The target was 5-hydroxyisourate hydrolase from Clupeocephala: MAAPTPGGPLTTHVLNTADGVPGAHIDLSVHRLDPKLVLWNLITLGSTDEHGRCSGLITKEAFTAGMYKIRFETGQYWENLGQTSFYPYVEIVFTITDLDQTFHLPLLLSRYAYTTYRGR

The starting binder was a 72-residue miniprotein: MSPSEEADRELAAVERMLDRVWYDDNATKEEADEVMERGREIRRRFHSPEAAARLERVFAMAFLKYLDIEFQ

Folding the sequences together gives this model.
């Protein structure tokens, strides 16, 4: 089955670099910082699919400039594989200023390290 | 050939395959996926810490190349 095209203004794609396979079925959440209250507001709960992708994390209507974070439940991922990780979860915090673009945030995940960068 | 020498040969081969794809501006996503598939085959056969570390680098770089091609 073909993977859906990336949808919405914010997407992610996870690779398990230890095994060279998609980081499939990883639960995640998206929050945006309310600058007045200095509190993280939950925007979306989601999970990666069998190809390690997650789209539809936020609607275009809800996508405003500000500070966001994506929390990946990576500890649970490793536990479900019968392994452990030093990191109980991973959070990636980033700022959005140009709403005319889409943002793809990959996650390269191993038991002892993770890497992300801003894709186009 | 000893198991250690066989592992090194297989790892070196996939590392060369990765290098060809990495430095080829005309590489395709399918070619990056081929590197990953070859790496997974090696991963199933060889389990030493050295093999794991070398393959982790191969998988990471192949994925980065895949994404670079996809989002050009």
């Amino acid at each position: 089955m073909a993977a859906p095209t990336p949808g919405g203004p914010l997407t992610t794609h996870v690779l398990n670099t230890a095994d060279g396979v998609p980081g499939a079925h990883i639960d995640l959440s998206v929050h945006r910082l309310d600058p007045k209250l200095v509190l993280w507001n939950l925007i979306t709960l989601g999970s990666t699919d069998e190809h390690g992708r997650c789209s539809g994390l936020i609607t275009k209507e809800a996508f405003t400039a500000g500070m966001y974070k994506i929390r990946f439940e990576t500890g649970q991922y490793w536990e479900n594989l019968g392994q452990t990780s030093f990191y109980p979860y991973v959070e990636i915090v980033f700022t959005i200023t140009d709403l005319d673009q889409t943002f793809h945030l990959p996650l390269l995940l191993s038991r002892y390290a993770y890497t992300t960068y801003r894709g186009r | 050939m000893s198991p250690s020498e066989e592992a090194d040969r297989e790892l070196a081969a996939v590392e060369r395959m990765l290098d060809r794809v990495w430095y080829d501006d005309n590489a395709t996503k399918e070619e990056a996926d081929e590197v990953m598939e070859r790496g997974r085959e090696i991963r199933r056969r060889f389990h030493s810490p050295e093999a794991a570390a070398r393959l982790e680098r191969v998988f990471a770089m192949a994925f980065l190349k895949y994404l670079d091609i996809e989002f050009q």

The site spanned target strands carrying H13, L15, R53, H104, P106, L108 and Y117, the turn from T17 to G20, and loop residues S110 and R120. The binder met it with its second helix (M36, R40, R43) and its third (E56 through F71). All structures and binding outcomes here were predicted by computer, not measured. Each mutant was made from the best design so far, the baseline, and only improvements were carried forward.

The first mutant, R to L at position 40, was predicted to be a far weaker binder than the baseline. R40 had rested on target G20 and hydrogen-bonded to its backbone. Leucine's side chain cannot make that bond, which may be why the mutant could not be placed reliably.

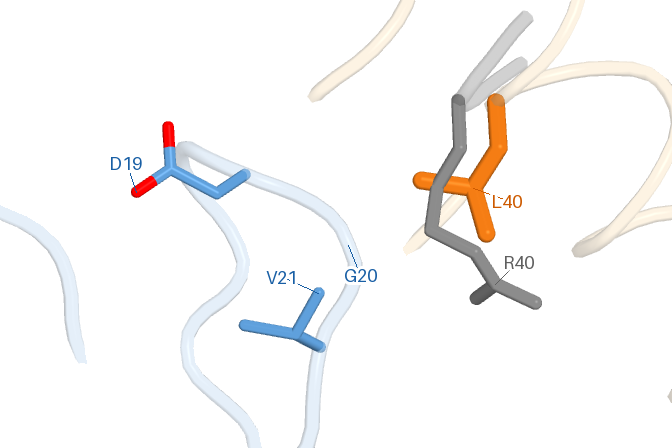
R to L at position 40, with the old side chain gray, the new one orange, and target D19, G20 and V21 blue. Throughout, dashed lines are the polar contacts of just the one model drawn; some don't hold up in repeat predictions, and the text doesn't count them.

I to K at position 69 yielded a binder predicted to grip about as firmly as the baseline. Neither side chain kept contact with the target, and I69 stayed.

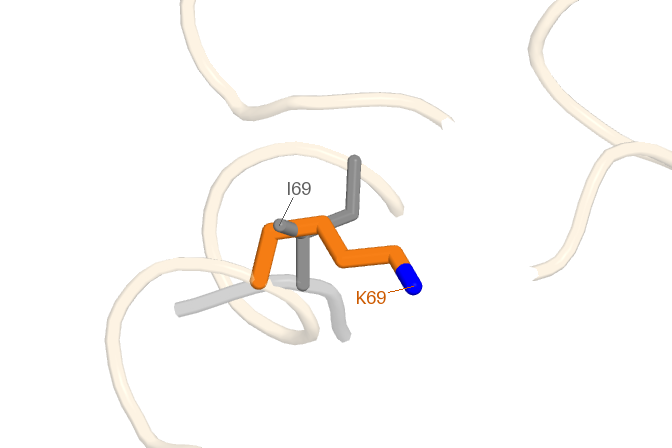
I to K at position 69, with no target residue near enough to draw.

F to L at position 63 was expected to make binding much weaker. The ring had lain against target H13, L15 and L108, and without it no dependable pose emerged. Leucine, though hydrophobic, was presumably too small to cover this patch.

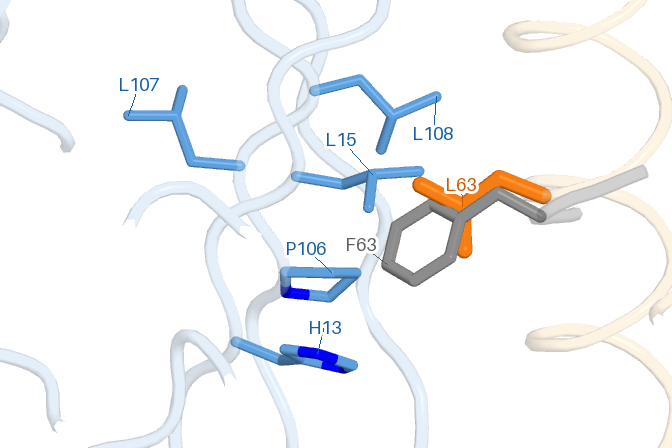
F to L at position 63, near target H13, L15, P106 and L108.

The model suggested that R to Y at position 40, with A to L at position 60, left affinity far lower. The complex became uncertain. Losing R40's bond to target G20 or crowding target T17 and L108, which A60 had only grazed, could each have been responsible.

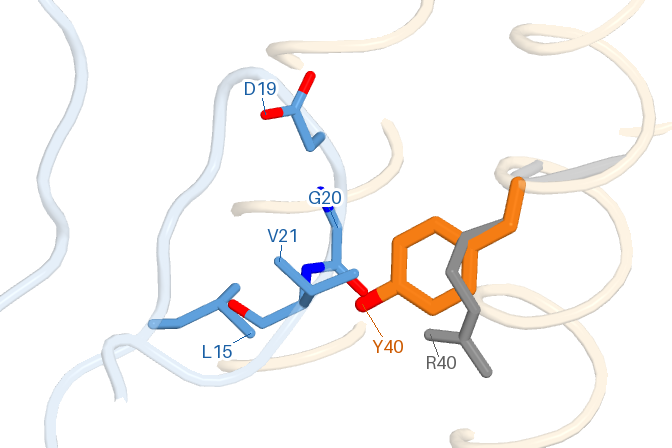
R to Y at position 40, laid onto the earlier pose beside target L15, D19, G20 and V21.

A mutant combining R to K at position 45 and F to H at position 71 was predicted to bind more strongly, and it became the baseline. Position 45 had no lasting target contact before or after. F71 had touched target H104 and R120, while H71 kept only H104. These contacts did not explain the gain, and neither edit was tested alone.

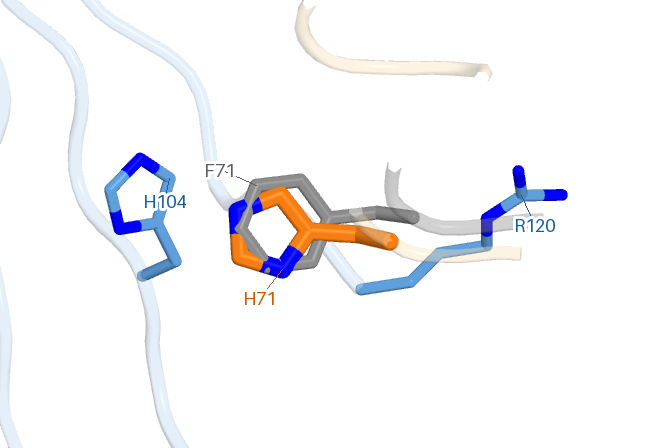
F to H at position 71, near target H104 and R120.

M to F at position 36 gave about the same predicted grip, so M36 stayed. Both side chains lay against target L15 and G20, suggesting that either hydrophobic shape could serve.

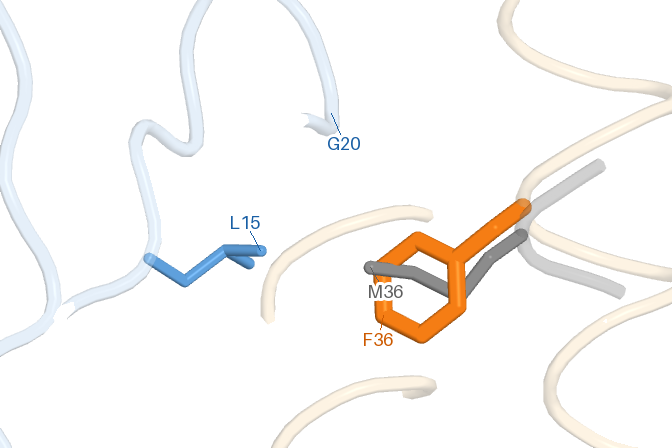
M to F at position 36, near target L15 and G20.

Introducing E to L at position 56 was predicted to weaken binding greatly. Leucine still touched target T17 but lost glutamate's hydrogen bonds to T17 and S110. Those two hydroxyl-bearing residues likely favored a polar neighbor.

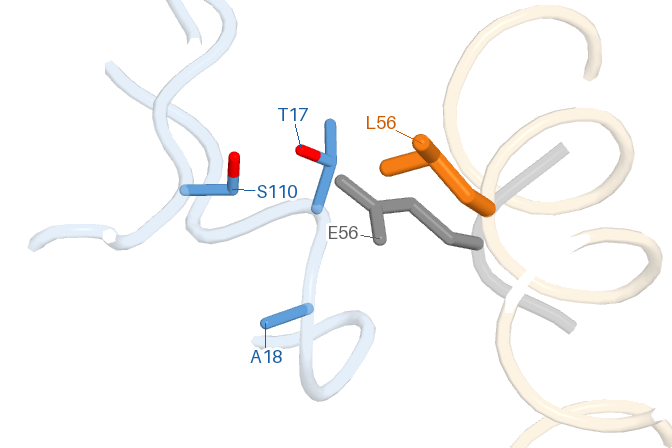
E to L at position 56, near target T17, A18 and S110.

In the model, Q to A at position 72 left affinity about where it was. The binder's last residue went from no steady contact to brushing target R120, and the edit was not kept.

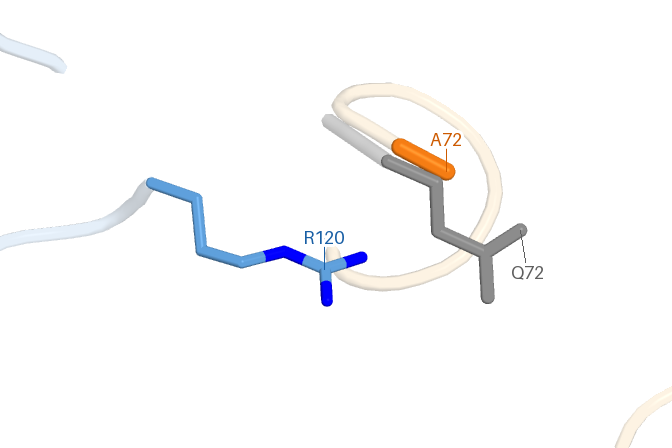
Q to A at position 72, near target R120.

Versus the baseline, the mutant with L to H at position 67 was expected to be the weaker binder. Leucine had leaned on target H13 and P106, whereas histidine touched and hydrogen-bonded to H13 and H104. The new bonds apparently did not repay the lost P106 contact or the cost of burying a polar ring.

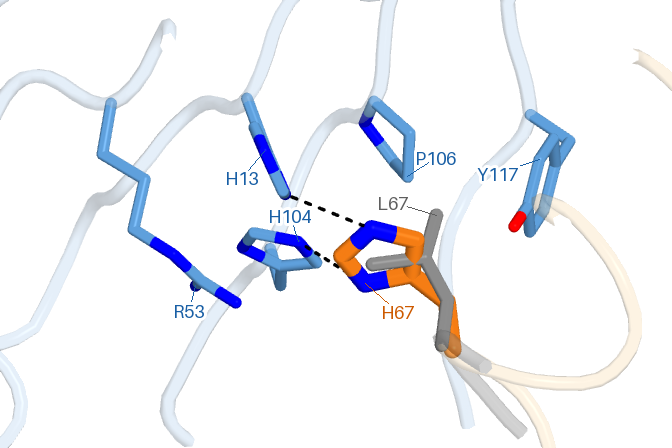
L to H at position 67, near target H13, H104 and P106.

F to M at position 59 produced a binder expected to hold on far less firmly. F59 had covered the target turn from T17 to G20, and the mutant found no convincing pose. A flexible chain seemed a poor substitute for a broad, flat ring.

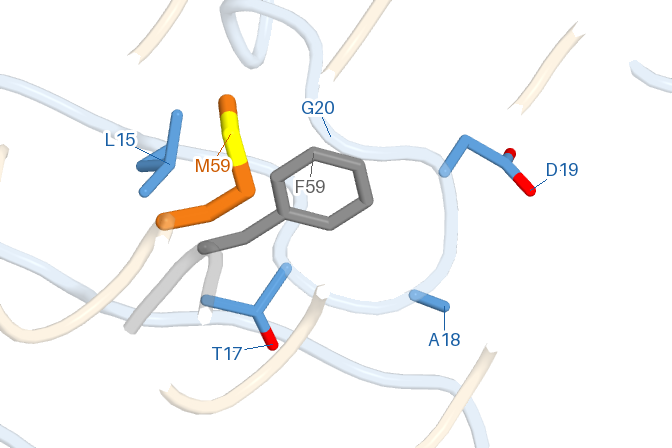
F to M at position 59, near target L15 and T17 through G20.

Together, R to G at position 43 and L to A at position 67 were predicted to make binding much weaker. R43's hydrogen bond to the target's A18 backbone and salt bridge to D19 vanished, as did L67's contacts with H13 and P106. Binder M36 also left target L15, and binder E56 lost its bond to S110. The damage could not be divided between the edits.

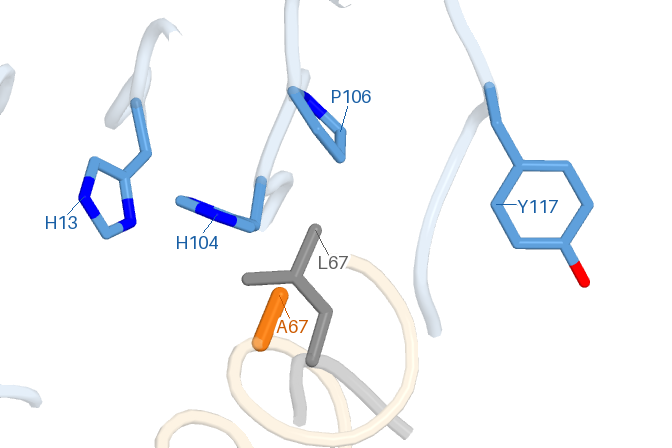
L to A at position 67, near target H13, H104, P106 and Y117.

F to L at position 63, tried on the current baseline, left modelled affinity far lower. Removing the ring from target H13, L15 and L108 again left no trustworthy pose, so the need for it appeared to hold in both backgrounds.

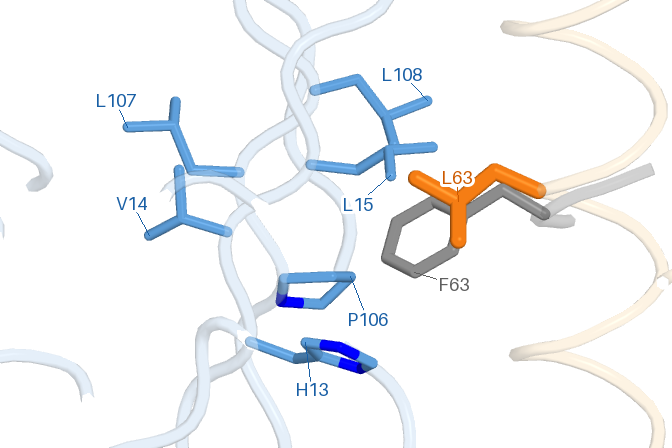
F to L at position 63, near target H13 through L15 and P106 through L108.

The mutant with L to M at position 64 was predicted to be a stronger binder and became the baseline. Both residues sat against target L108 and Y117, so the contacts alone gave no reason. Methionine's longer, more flexible chain may have fitted that surface more closely.

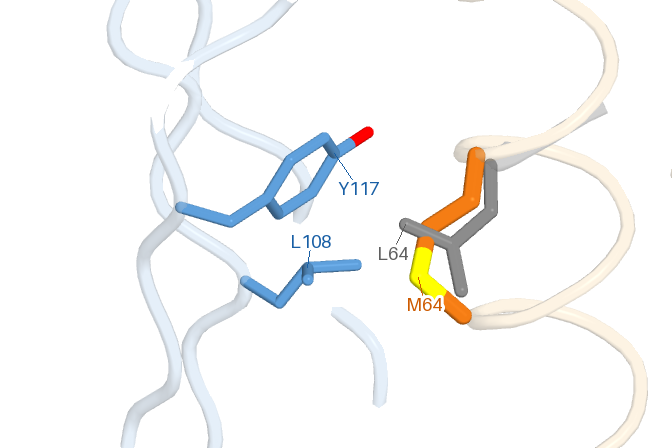
L to M at position 64, near target L108 and Y117.

E to T at position 56 plus M to R at position 64 yielded a looser predicted grip. In this baseline E56 touched target T17 without its earlier hydrogen bonds, and threonine added a bond to the T17 backbone. However, R64 kept target Y117 but lost L108, and binder M36 lost target L15 and G20. A charge beside hydrophobic L108 was a plausible culprit, though it was not isolated.

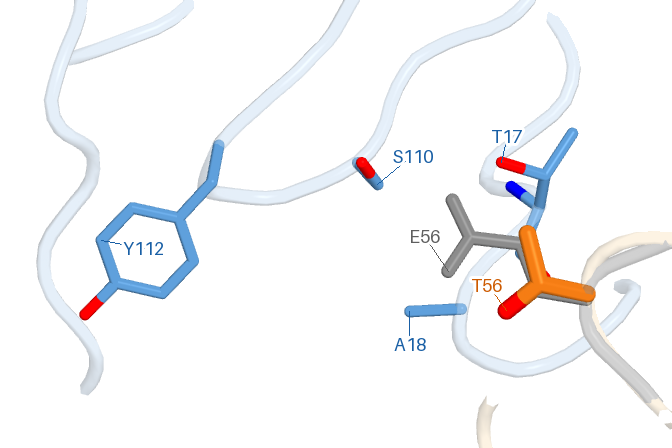
E to T at position 56, near target T17, A18, S110 and Y112.

F to Q at position 59 was expected to weaken binding sharply. Of the target turn that the ring had covered, glutamine reached only G20, and binder M36 came away from target L15 and G20. The ring may therefore have helped to seat the neighboring helix too.

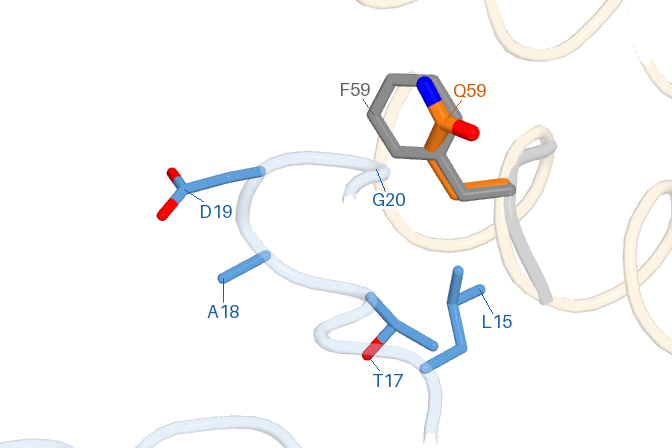
F to Q at position 59, near target L15 and T17 through G20.

The model suggested that R to V at position 43 lowered affinity. Valine, short and uncharged, only grazed target A18 and could replace neither the backbone hydrogen bond there nor the salt bridge to D19. Binder M36 again lost its contacts.

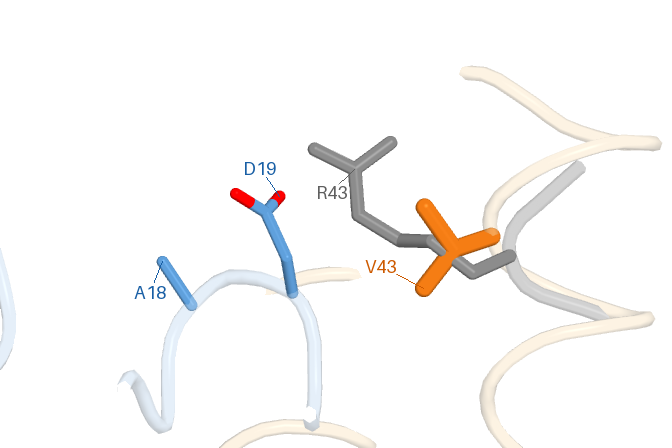
R to V at position 43, near target A18 and D19.

With L to E at position 67, the mutant was expected to be the stronger binder, and it became the baseline. Glutamate gave up target P106, stayed against H13, and hydrogen-bonded to H13 and H104. Meanwhile binder F63 picked up P106, and binder H71 reached target R120. Histidine had bonded to the same pair and fared worse, so the advantage may have come from a carboxylate suiting the target's histidines, or from those neighboring gains.

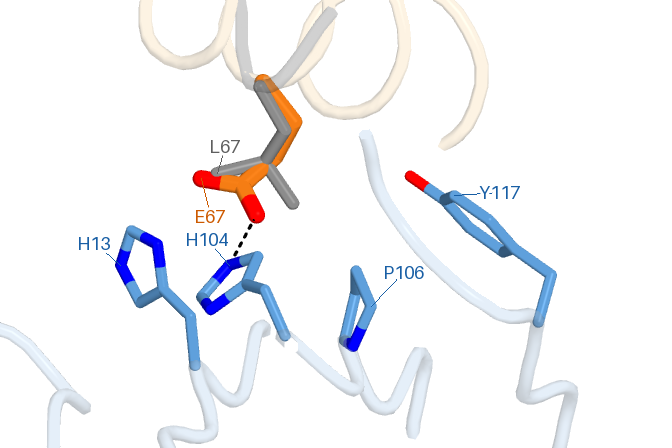
L to E at position 67, near target H13, H104, P106 and Y117.

R to H at position 43 with E to Q at position 56 gave a binder predicted to grip about as firmly, and the pair was not kept. H43 touched and hydrogen-bonded to target D19 in place of arginine's salt bridge and A18 bond, while Q56 stayed against target T17. Binder Y66 lost its bond to target R53. Keeping both edited positions polar may have limited the cost.

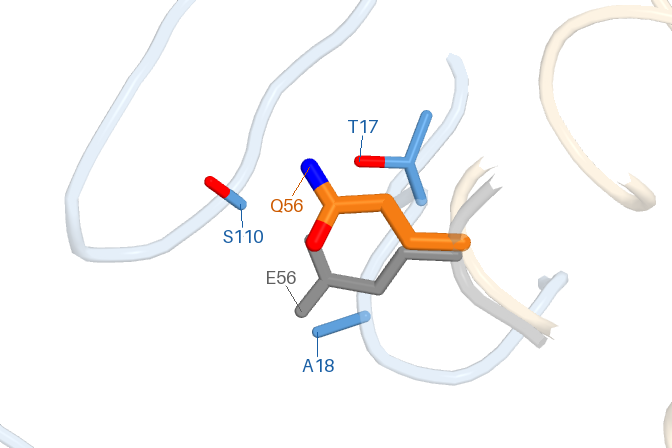
E to Q at position 56, near target T17, A18 and S110.

F to D at position 59 was predicted to make binding far weaker. The ring had rested on target T17, D19 and G20, but aspartate only skimmed L15, T17 and G20 and may have been repelled by D19. Binder R43 gained contacts with target T17 and D19, yet M36 lost L15 and G20, and H71 lost R120.

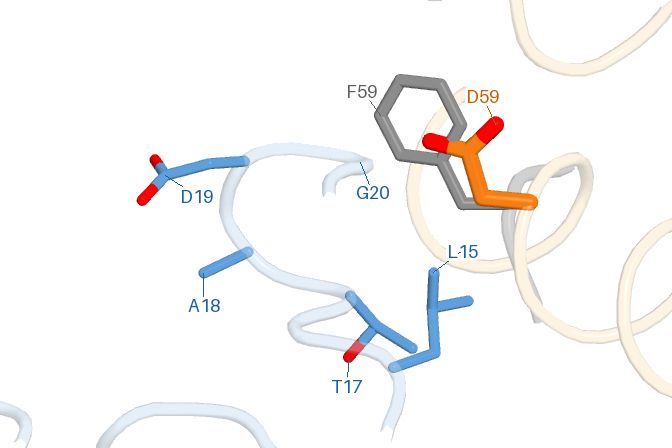
F to D at position 59, near target L15 and T17 through G20.

The best design carried R to K at position 45, L to M at position 64, L to E at position 67 and F to H at position 71. It was predicted to bind far better than the start, with a confidently modelled interface.

Its sequence was: MSPSEEADRELAAVERMLDRVWYDDNATKEEADEVMERGREIRRKFHSPEAAARLERVFAMAFMKYEDIEHQ

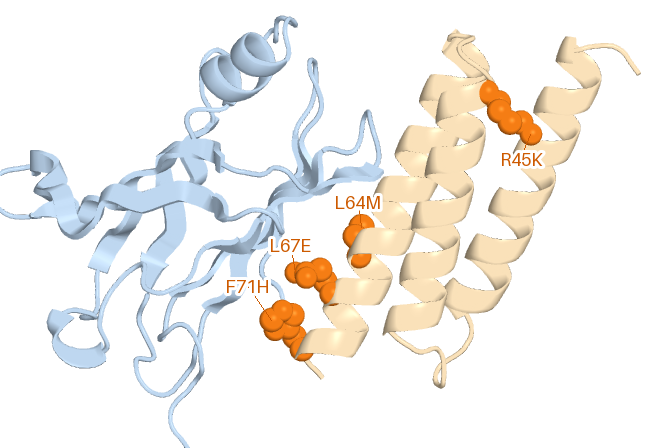
The final complex, with the target pale blue, the binder pale orange, and side chains that differ from the start as orange spheres.

The predictions favored an aromatic center, with binder F59 over the target's T17 to G20 turn and F63 across H13, L15, P106 and L108. Beside it they favored hydrophobic side chains: methionine at position 64 against target L108 and Y117, and methionine or phenylalanine at position 36 against L15 and G20.

Around that center, they favored polar residues matched to their partners: R40 for the target's G20 backbone, R43 for A18 and D19, a polar residue at position 56 beside T17, and E67 for H13 and H104. In the final model, binder H71 also bonded to target H104, Y66 and E70 to target R53, and D68 to target R120, although none of these was tested alone. The changes to avoid were smaller or polar replacements for either central ring, aliphatic side chains at positions 40, 43 and 56, histidine at position 67, and possibly a charge at position 64.